Antibody Fv design against an acetolactate synthase small subunit

The binder covers a face of β-strands and their adjoining loops, where nonpolar side chains lie among charged ones. The target is the acetolactate synthase small subunit from Candidatus Roizmanbacteria, or possibly one domain of it.

Target sequence: MGVGTESVFKNKFMKKIHTITVISENKPGVLYRIADLFLRRKINVEELHVGKTKNPNISLFTIKIEDHEDVIGKVVKQINKIIEVYEVKYE

Starting Fv: VH: EVQLVESGGGLVQPGGSLRLSCAASGFPFSIFSMSWVRQAPGKGLEWVATINDDGSNKYYLDSVKGRFTISRDSSKNTLYLQMNSLRAEDTAVYYCAPDLEGITSYWGQGTLVTVSS VL: DIQMTQSPSSLSASVGDRVTITCKASQNIENYLAWYQQKPGKAPKTLIYLASNRQTGVPSRFSGSGSGTDFTLTISSLQPEDFATYFCLQEKSNRWTFGQGTKVEIK

Predicted complex (target, then binder):
């Protein structure tokens, strides 16, 4: 379930755009498992980029999600439990 | 929790040698490139050397090439810097850091190398 | 090698000022640029990764912008604890390159 673009600052009830950064093993199933987490929580992904790094065995994901910070925090914890994920951060 | 502990610094005369170590934990050491960065007293940060994941590629600052050797031992989660033919301008705090592909945010506390007569 | 030109080399500012620091890369580094803060006697502390993302625990007054070759660190309202030296770093290459640093001093 997605929510429209936020246009009002300082409204603590508004969802905000968060950027999740994921460093993982370069394997096909990682994208699916990440996407499945968003689907189960009914979170619409606003932007997703995944690509090779200068190390071909590593993928870098940049994922933009509009939601409340506590929801993002919980999703990040779930991503971190994926065995092929080496590091996950958000802001 | 990522932890990086540099050691092996000390006082050495010009022309001497030191071997620095960086003990790493809390991340999959063998997956990532590792770098040494130094900072001379009162000066900026200067990259020194990088070694890729399996050690097949090594990169050096031009002024240390031929004198310094970067190496790693993945069984011990340890990065090394062998420094030979040391010069006064090599005096610095030496830090190790993993290359986390654009999100490098972990630094050790550093180890001081002083090259002085 | 990729050259990083950071400016200014120093600046004087007052608490509450907006401060802007720039780094220019000699070639396209996409968004592989980080900003660091360093206080005397301390190891550098990450502020911004991948050009625009704040590291956990970094106050919202810090922001990074830019891509390609031109990058900016902004402190929207300088606080007493922000007087420090700031560095950019490119991580596009295995041969890392730092900017020369910007010392932010009390006016």
């Amino acid at each position: 379930m997605g929510v429209g673009t936020e246009s009002v600052f300082k409204n603590k009830f508004m969802k905000k755009i968060h950027t999740i950064t994921v460093i993982s093993e370069n394997k096909p199933g990682v994208l699916y498992r990440i996407a499945d987490l968003f689907l189960r929580r009914k979170i619409n992904v606003e932007e997703l980029h995944v690509g090779k790094t200068k190390n071909p065995n590593i993928s870098l994901f940049t994922i933009k999600i509009e939601d409340h910070e506590d929801v993002i925090g919980k999703v990040v914890k779930q991503i971190n439990k994926i065995i092929e994920v080496y590091e996950v951060k958000y802001e | 929790e990522v932890q990086l502990v540099e050691s092996g610094g000390g006082l050495v005369q010009p022309g001497g040698s030191l071997r620095l170590s960086c003990a790493a934990s809390g991340f999959p050491f063998s997956i990532f490139s590792m770098s040494w960065v130094r900072q001379a007293p009162g000066k900026g940060l200067e990259w020194v050397a990088t070694i890729n994941d399996d050690g097949s590629n090594k990169y050096y600052l031009d002024s240390v090439k031929g004198r310094f050797t970067i190496s790693r031992d993945s069984s011990k989660n340890t990065l090394y810097l062998q420094m030979n033919s040391l010069r006064a301008e090599d005096t610095a705090v030496y830090y190790c850091a993993p290359d986390l592909e654009g999100i490098t945010s972990y630094w050790g506390q550093g180890t001081l190398v002083t090259v002085s007569s | 090698d990729i050259q990083m030109t950071q400016s200014p080399s120093s600046l004087s500012a007052s608490v509450g000022d907006r401060v802007t620091i720039t780094c220019k890369a000699s070639q396209n580094i996409e968004n592989y640029l980080a900003w660091y803060q360093q206080k005397p006697g301390k190891a550098p502390k990450t502020l911004i990764y991948l050009a625009s993302n704040r590291q956990t625990g970094v106050p919202s007054r810090f922001s990074g912008s830019g891509s390609g070759t031109d990058f900016t660190l902004t402190i929207s309202s300088l606080q007493p604890e922000d007087f420090a030296t700031y560095f950019c770093l490119q991580e596009k290459s295995n041969r890392w390159t730092f900017g020369q640093g910007t010392k932010v001093e009390i006016k």

Nothing here has been made or tested; all structures and binding effects are computed. Numbering runs sequentially along each chain, not by an antibody scheme. Binder residues carry VH or VL, and unmarked residues are the target's. Each trial is compared with the baseline, the best design so far, which changes only when a variant ranks higher.

1. VH Ile103 in CDR-H3 rests against Ile23, Glu87 and Lys89. What does VH p.Ile103His do? It is predicted to be severely damaging, and no reliable complex emerges. A polar ring probably suits Ile23 and the neighbouring side-chain stems less well than an aliphatic group.

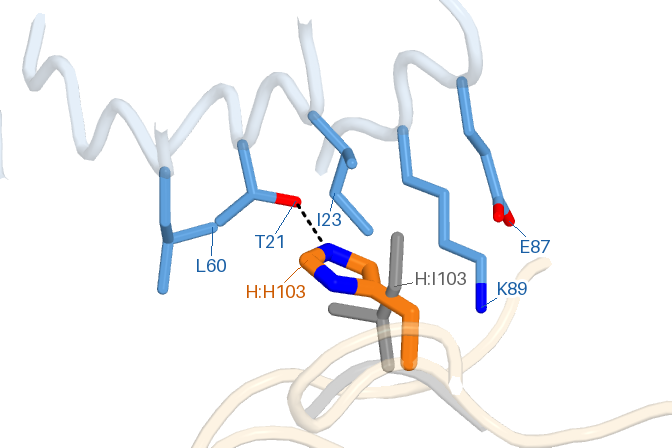
VH p.Ile103His near Ile23, Glu87 and Lys89, with the old side chain gray, the new one orange and target residues blue. Here and below, any dashes link polar atoms that lie close in one sampled model; the text follows the consensus of the predictions, so the two can differ.

2. VH Ile31 contacts Asn55, Ile58 and Tyr86, VH Asp99 forms a salt bridge with Lys54, VL Leu50 meets Leu60, and VL Lys92 grazes Lys54. How does VH p.Ile31Pro + VH p.Asp99Gln + VL p.Leu50Tyr + VL p.Lys92Ile fare? It ranks far lower, with its placement uncertain. Losing the salt bridge is one plausible cause among several.

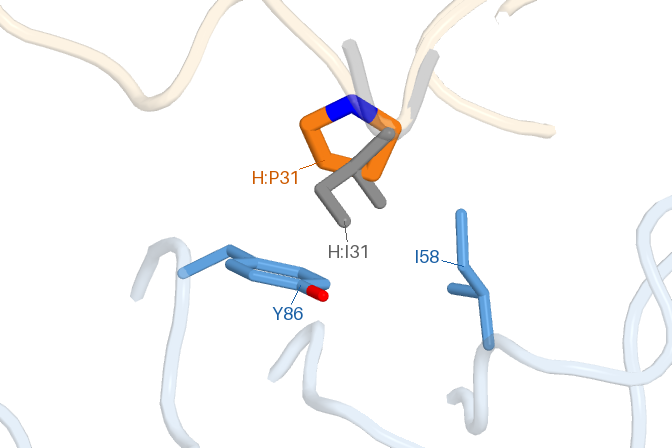
VH p.Ile31Pro beside Ile58 and Tyr86.

3. VH Asp53 in CDR-H2 only brushes Asn55 and Asn57. What follows from VH p.Asp53Glu? The modelled interface deteriorates sharply and has no dependable geometry. Such faint contacts do not explain why one extra methylene costs so much.

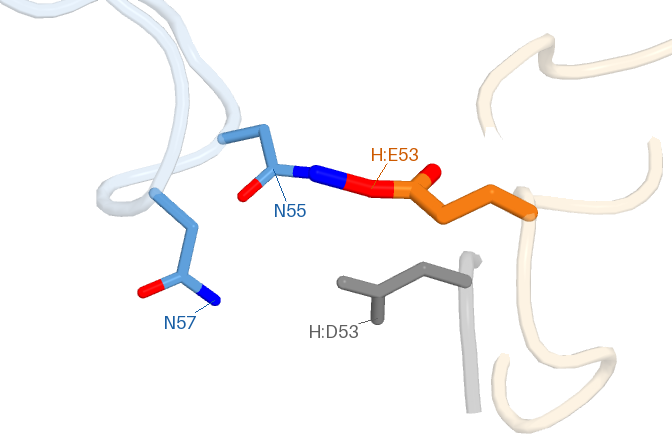
VH p.Asp53Glu near Asn55 and Asn57.

4. VH Phe32 in CDR-H1 lies against Ile23, Ile58 and Tyr86. What is the effect of VH p.Phe32Arg? It is predicted to be highly damaging, leaving the binding mode unresolved. This hydrophobic patch likely accommodates a ring much better than a charge.

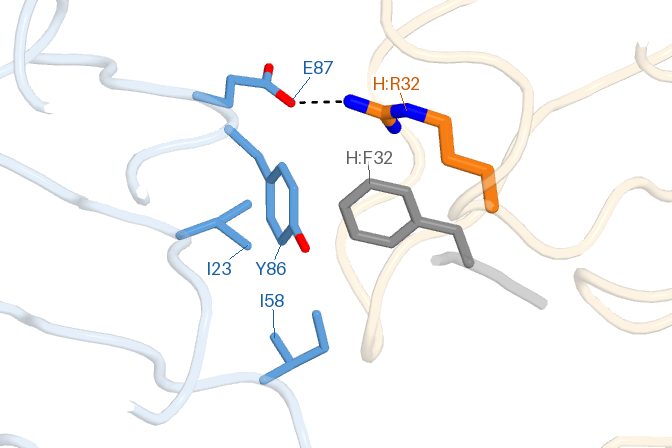
VH p.Phe32Arg with Ile23, Ile58 and Tyr86.

5. VH Pro28 touches Tyr86, while VH Ser56 has no consistent partner. VH Glu101 meets Thr53 and Ile58 and pairs with Lys54, which also has a backbone hydrogen bond with VL Glu91. Where does VH p.Pro28Leu + VH p.Ser56Asp + VH p.Glu101Gln + VL p.Glu91Asp rank? Far lower, without a trustworthy complex. Neutralizing VH Glu101 may contribute, but is not tested alone.

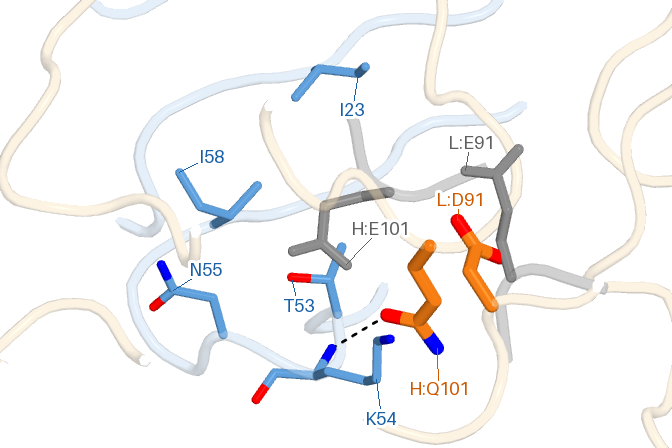
VH p.Glu101Gln and VL p.Glu91Asp near Thr53, Lys54 and Ile58.

6. VH Ile103 sits by Ile23, Glu87 and Lys89. In CDR-L2, VL Ser52 skims Glu91, VL Asn53 skims Thr19 and Glu91, and VL Gln55 hydrogen-bonds to Lys89. What comes of VH p.Ile103Met + VL p.Ser52Phe + VL p.Asn53Phe + VL p.Gln55Asn? The modelled interface deteriorates and its arrangement is unclear. Adjacent rings might crowd the loop, or the shorter amide might miss Lys89.

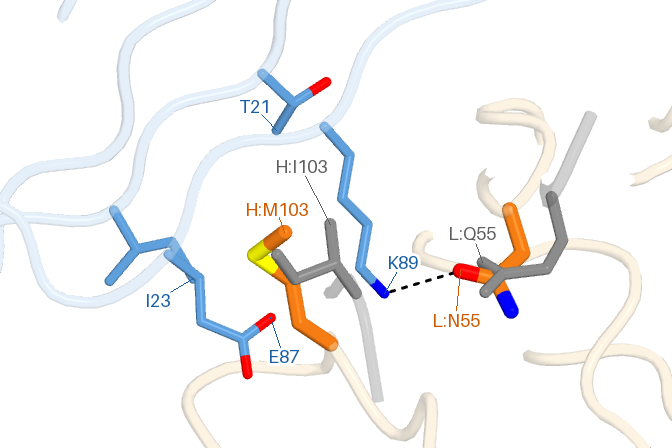
VH p.Ile103Met and VL p.Gln55Asn near Ile23, Glu87 and Lys89.

7. VH Asp53 borders Asn55 and Asn57, VH Glu101 and VL Glu91 engage Lys54, and VL Leu50 contacts Leu60. How does VH p.Asp53Asn + VH p.Glu101Asp + VL p.Leu50Asp + VL p.Glu91Trp compare? It ranks much lower and cannot be positioned with confidence. A carboxylate facing Leu60 and a shorter reach toward Lys54 are both suspects.

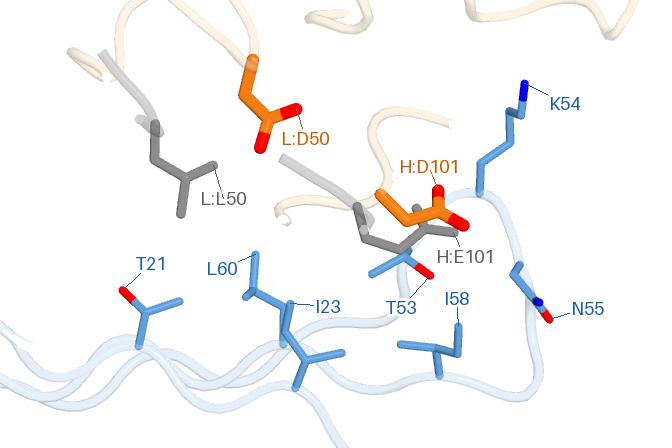
VH p.Glu101Asp and VL p.Leu50Asp with Lys54, Ile58 and Leu60.

8. VH Ile103 contacts Ile23, Glu87 and Lys89, and VH Thr104 has no stable contact. VL Arg54 holds Glu91 by a salt bridge and a backbone hydrogen bond, and VL Asn94 leans on Lys54. What does VH p.Ile103Met + VH p.Thr104Pro + VL p.Arg54Leu + VL p.Asn94Phe bring? The modelled interface improves, and this becomes the baseline. VH Met103 additionally reaches Thr21 and Val88, VH Pro104 meets Lys89, and VL Phe94 lies along Lys54. VL Leu54 keeps only the backbone bond. Also lost are the VH Pro28 packing against Tyr86 and the hydrogen bonds from VH Ile31 to Asn55 and VH Ser105 to Lys89. Broader nonpolar coverage may outweigh these losses, though no single substitution can take the credit.

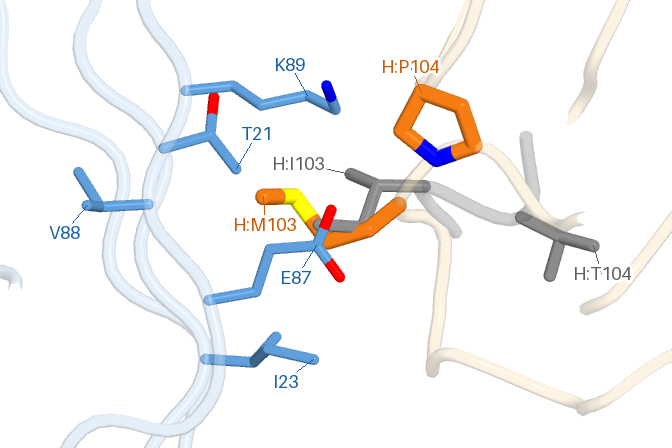
VH p.Ile103Met and VH p.Thr104Pro with Thr21, Ile23, Glu87, Val88 and Lys89.

9. VH Leu100 grazes Ile23 and Glu87, VH Glu101 engages Thr53, Lys54 and Ile58, VL Phe94 flanks Lys54, and VL Ala51 has no regular partner. What happens with VH p.Leu100Ile + VH p.Glu101Gln + VL p.Ala51Gly + VL p.Phe94Asn? The set is predicted to be very damaging, and docking becomes uncertain. Removing both an acid and a ring from Lys54 could be responsible.

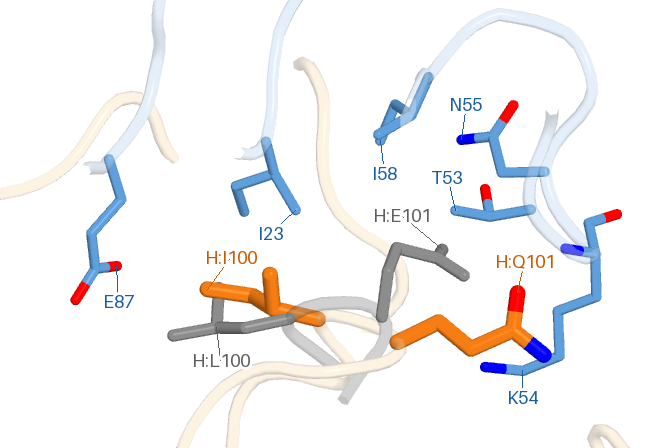
VH p.Glu101Gln and VH p.Leu100Ile laid onto the earlier pose, near Ile23, Lys54 and Glu87.

10. VL Lys92 in CDR-L3 makes glancing contact with Lys54. How is VL p.Lys92Arg received? It is predicted to be tolerated, ranking about level, so the baseline stays. Arginine keeps the charge and the same marginal contact, which probably explains the similarity.

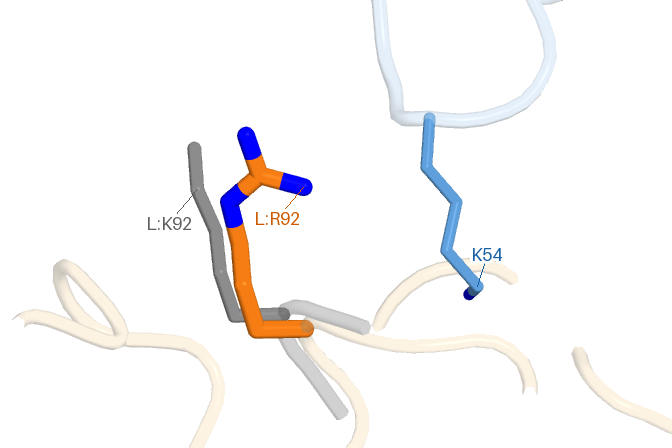
VL p.Lys92Arg beside Lys54.

11. VH Ile31 contacts Ile58 and Tyr86, VH Asp53 brushes Asn55 and Asn57, VL Asn53 meets Glu91, and VL Phe94 meets Lys54. Where does VH p.Ile31Leu + VH p.Asp53Leu + VL p.Asn53His + VL p.Phe94His stand? Far below the baseline, with no credible binding mode. Trial 3 makes the loss of VH Asp53 a candidate cause.

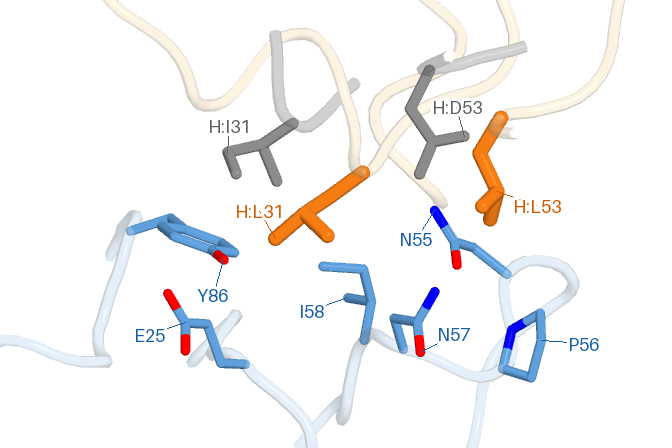
VH p.Ile31Leu and VH p.Asp53Leu near Asn55, Asn57, Ile58 and Tyr86.

12. The framework residue VL Tyr49 lies against Lys89, which VL Gln55 skims, while VL Leu50 covers Leu60 and VL Phe94 covers Lys54. What results from VL p.Tyr49Thr + VL p.Leu50Val + VL p.Gln55Pro + VL p.Phe94Gly? The modelled interface deteriorates greatly and is poorly defined. Each side chain shrinks, so lost packing is a reasonable guess.

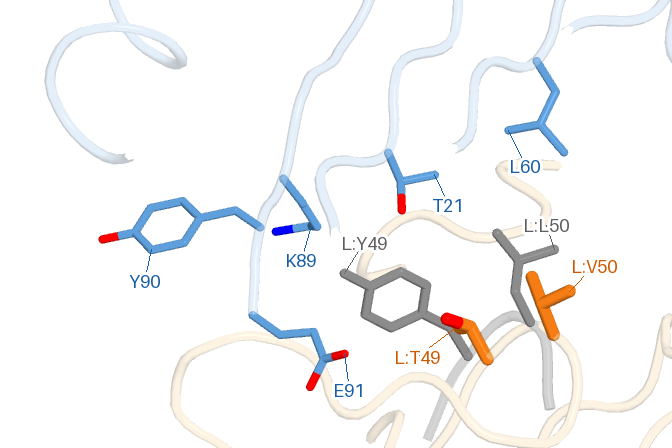
VL p.Leu50Val and VL p.Tyr49Thr laid onto the earlier pose, near Thr21, Leu60 and Lys89.

13. VL Glu91 in CDR-L3 has a backbone hydrogen bond with Lys54. What does VL p.Glu91Asp do alone? It is predicted to be advantageous and is carried forward. The bond persists and nothing new appears, so the contacts leave the gain unexplained. Its presence in trial 5 shows how a group can mask a useful substitution, although that baseline differed.

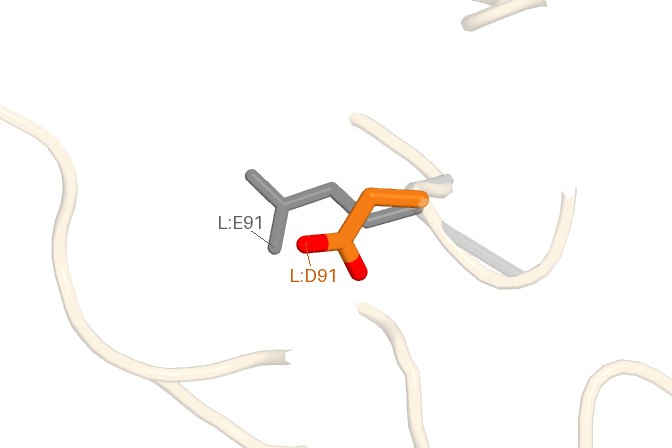
VL p.Glu91Asp, with no target residue close enough to be drawn.

14. VH Pro28 grazes Tyr86, VH Leu100 grazes Ile23 and Glu87, VH Met103 spans the central strands, and VL Phe94 adjoins Lys54. How does VH p.Pro28Leu + VH p.Leu100Ile + VH p.Met103Ile + VL p.Phe94Asn perform? It ranks far lower, and its orientation is doubtful. Reversing part of trial 8 may sacrifice useful packing, but the other substitutions could matter too.

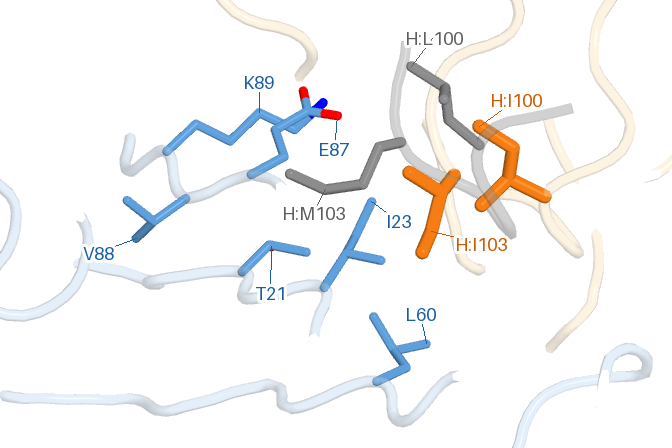
VH p.Met103Ile and VH p.Leu100Ile near Thr21, Ile23, Glu87 and Lys89.

15. VH Asp99 pairs with Lys54, VL Tyr49 covers Thr21 and Lys89, VL Ser52 brushes Glu91, and VL Thr56 brushes Lys89. What is expected of VH p.Asp99Phe + VL p.Tyr49Asp + VL p.Ser52Gly + VL p.Thr56Ser? It is predicted to be severely damaging, with no convincing complex. Losing the salt bridge or the tyrosine ring seems the likeliest reason.

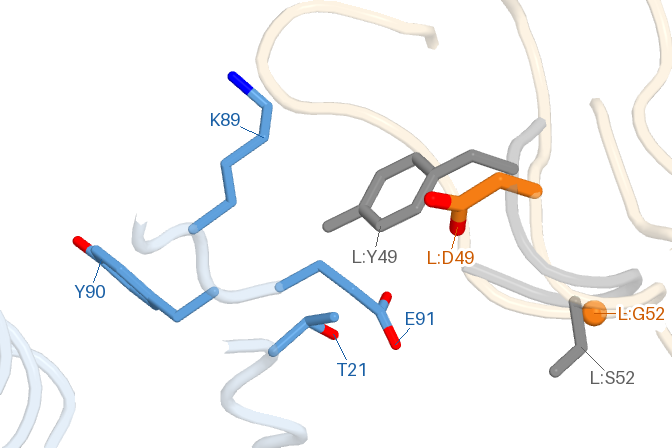
VL p.Tyr49Asp and VL p.Ser52Gly laid onto the earlier pose, near Thr21, Lys89 and Glu91.

16. VH Pro28 lightly touches Tyr86, as VH Leu100 does Ile23 and Glu87. VL Asn53 hydrogen-bonds to Thr21 and meets Glu91, and VL Phe94 rests on Lys54. What follows from VH p.Pro28Arg + VH p.Leu100Phe + VL p.Asn53Met + VL p.Phe94Tyr? The variant ranks higher and becomes the baseline. VH Arg28 lies against Tyr86 and hydrogen-bonds to the Ile83 backbone. VL Met53 covers Thr19, Thr21 and Glu91, while VL Tyr49 takes over the bond to Thr21. VH Phe100 stays marginal and VL Tyr94 stays on Lys54. VH Ile31 leaves Ile58, and VH Tyr106 loses its hydrogen bond to Glu87. Longer reach at the edges of the site may explain the collective gain.

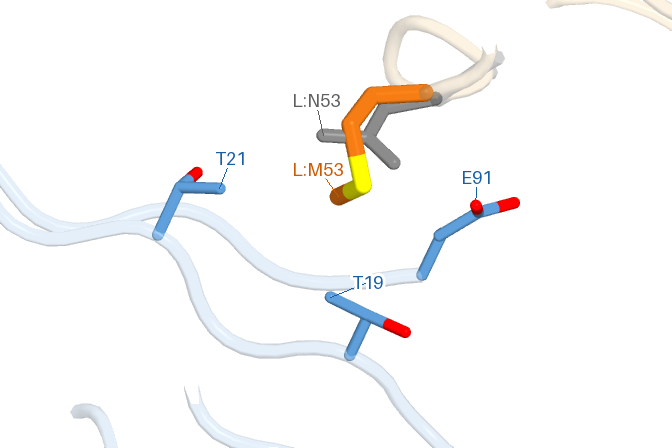
VL p.Asn53Met with Thr19, Thr21 and Glu91.

17. VH Phe100 just reaches Ile23 and Glu87. What difference does VH p.Phe100Tyr make? It is predicted to be tolerated, with little change in rank, and the baseline stands. The contacts remain faint, suggesting that the hydroxyl finds no useful partner.

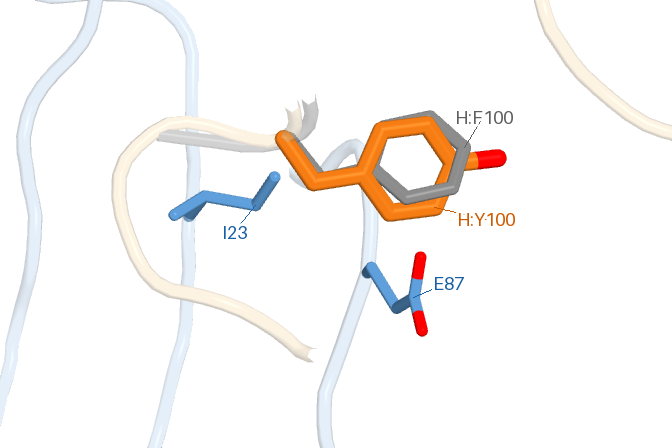
VH p.Phe100Tyr near Ile23 and Glu87.

18. VH Met103 contacts Thr21, Ile23, Glu87, Val88 and Lys89. How does VH p.Met103Arg fare? The modelled interface deteriorates steeply. Arginine retains packing only with Ile23 and brings its positive charge near Lys89. VH Pro104 loses Lys89, and the hydrogen bonds from VH Arg28 to Ile83 and VL Tyr49 to Thr21 disappear. Repulsion probably adds to the cost of a polar group here, already suggested by histidine.

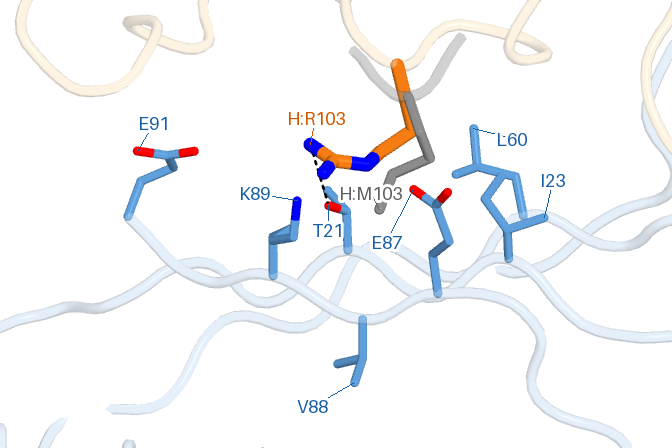
VH p.Met103Arg with Ile23, Glu87 and Lys89.

The best design comes from trial 16 and retains the gains of trials 8 and 13. It ranks far higher than the start, and its interface is predicted with confidence.

Final Fv: VH: EVQLVESGGGLVQPGGSLRLSCAASGFRFSIFSMSWVRQAPGKGLEWVATINDDGSNKYYLDSVKGRFTISRDSSKNTLYLQMNSLRAEDTAVYYCAPDFEGMPSYWGQGTLVTVSS VL: DIQMTQSPSSLSASVGDRVTITCKASQNIENYLAWYQQKPGKAPKTLIYLASMLQTGVPSRFSGSGSGTDFTLTISSLQPEDFATYFCLQDKSYRWTFGQGTKVEIK

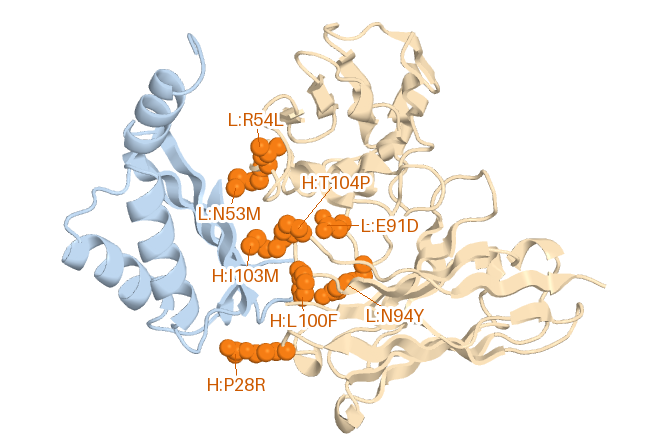
The final complex, with the target pale blue, the binder pale orange and side chains that differ from the start as orange spheres.

The predictions favor a nonpolar centre, with methionine at VH 103 across the strands and phenylalanine at VH 32 against Ile23, Ile58 and Tyr86. Around Lys54, they favor acids at VH 99 and VH 101, an aromatic ring at VL 94 and aspartate at VL 91. The best model also uses VL Tyr49 and VH Pro104 on Lys89, VL Tyr32 and VL Leu50 on Leu60, and long side chains at VH 28 and VL 53 along the rim. Of these choices, only those at VH 32, VH 103 and VL 91 are tested singly. VL 92 accepts lysine or arginine, and VH 100 phenylalanine or tyrosine. The predictions argue against histidine or arginine at VH 103, arginine at VH 32, lengthening VH Asp53 and, less certainly, removing the acids that face Lys54.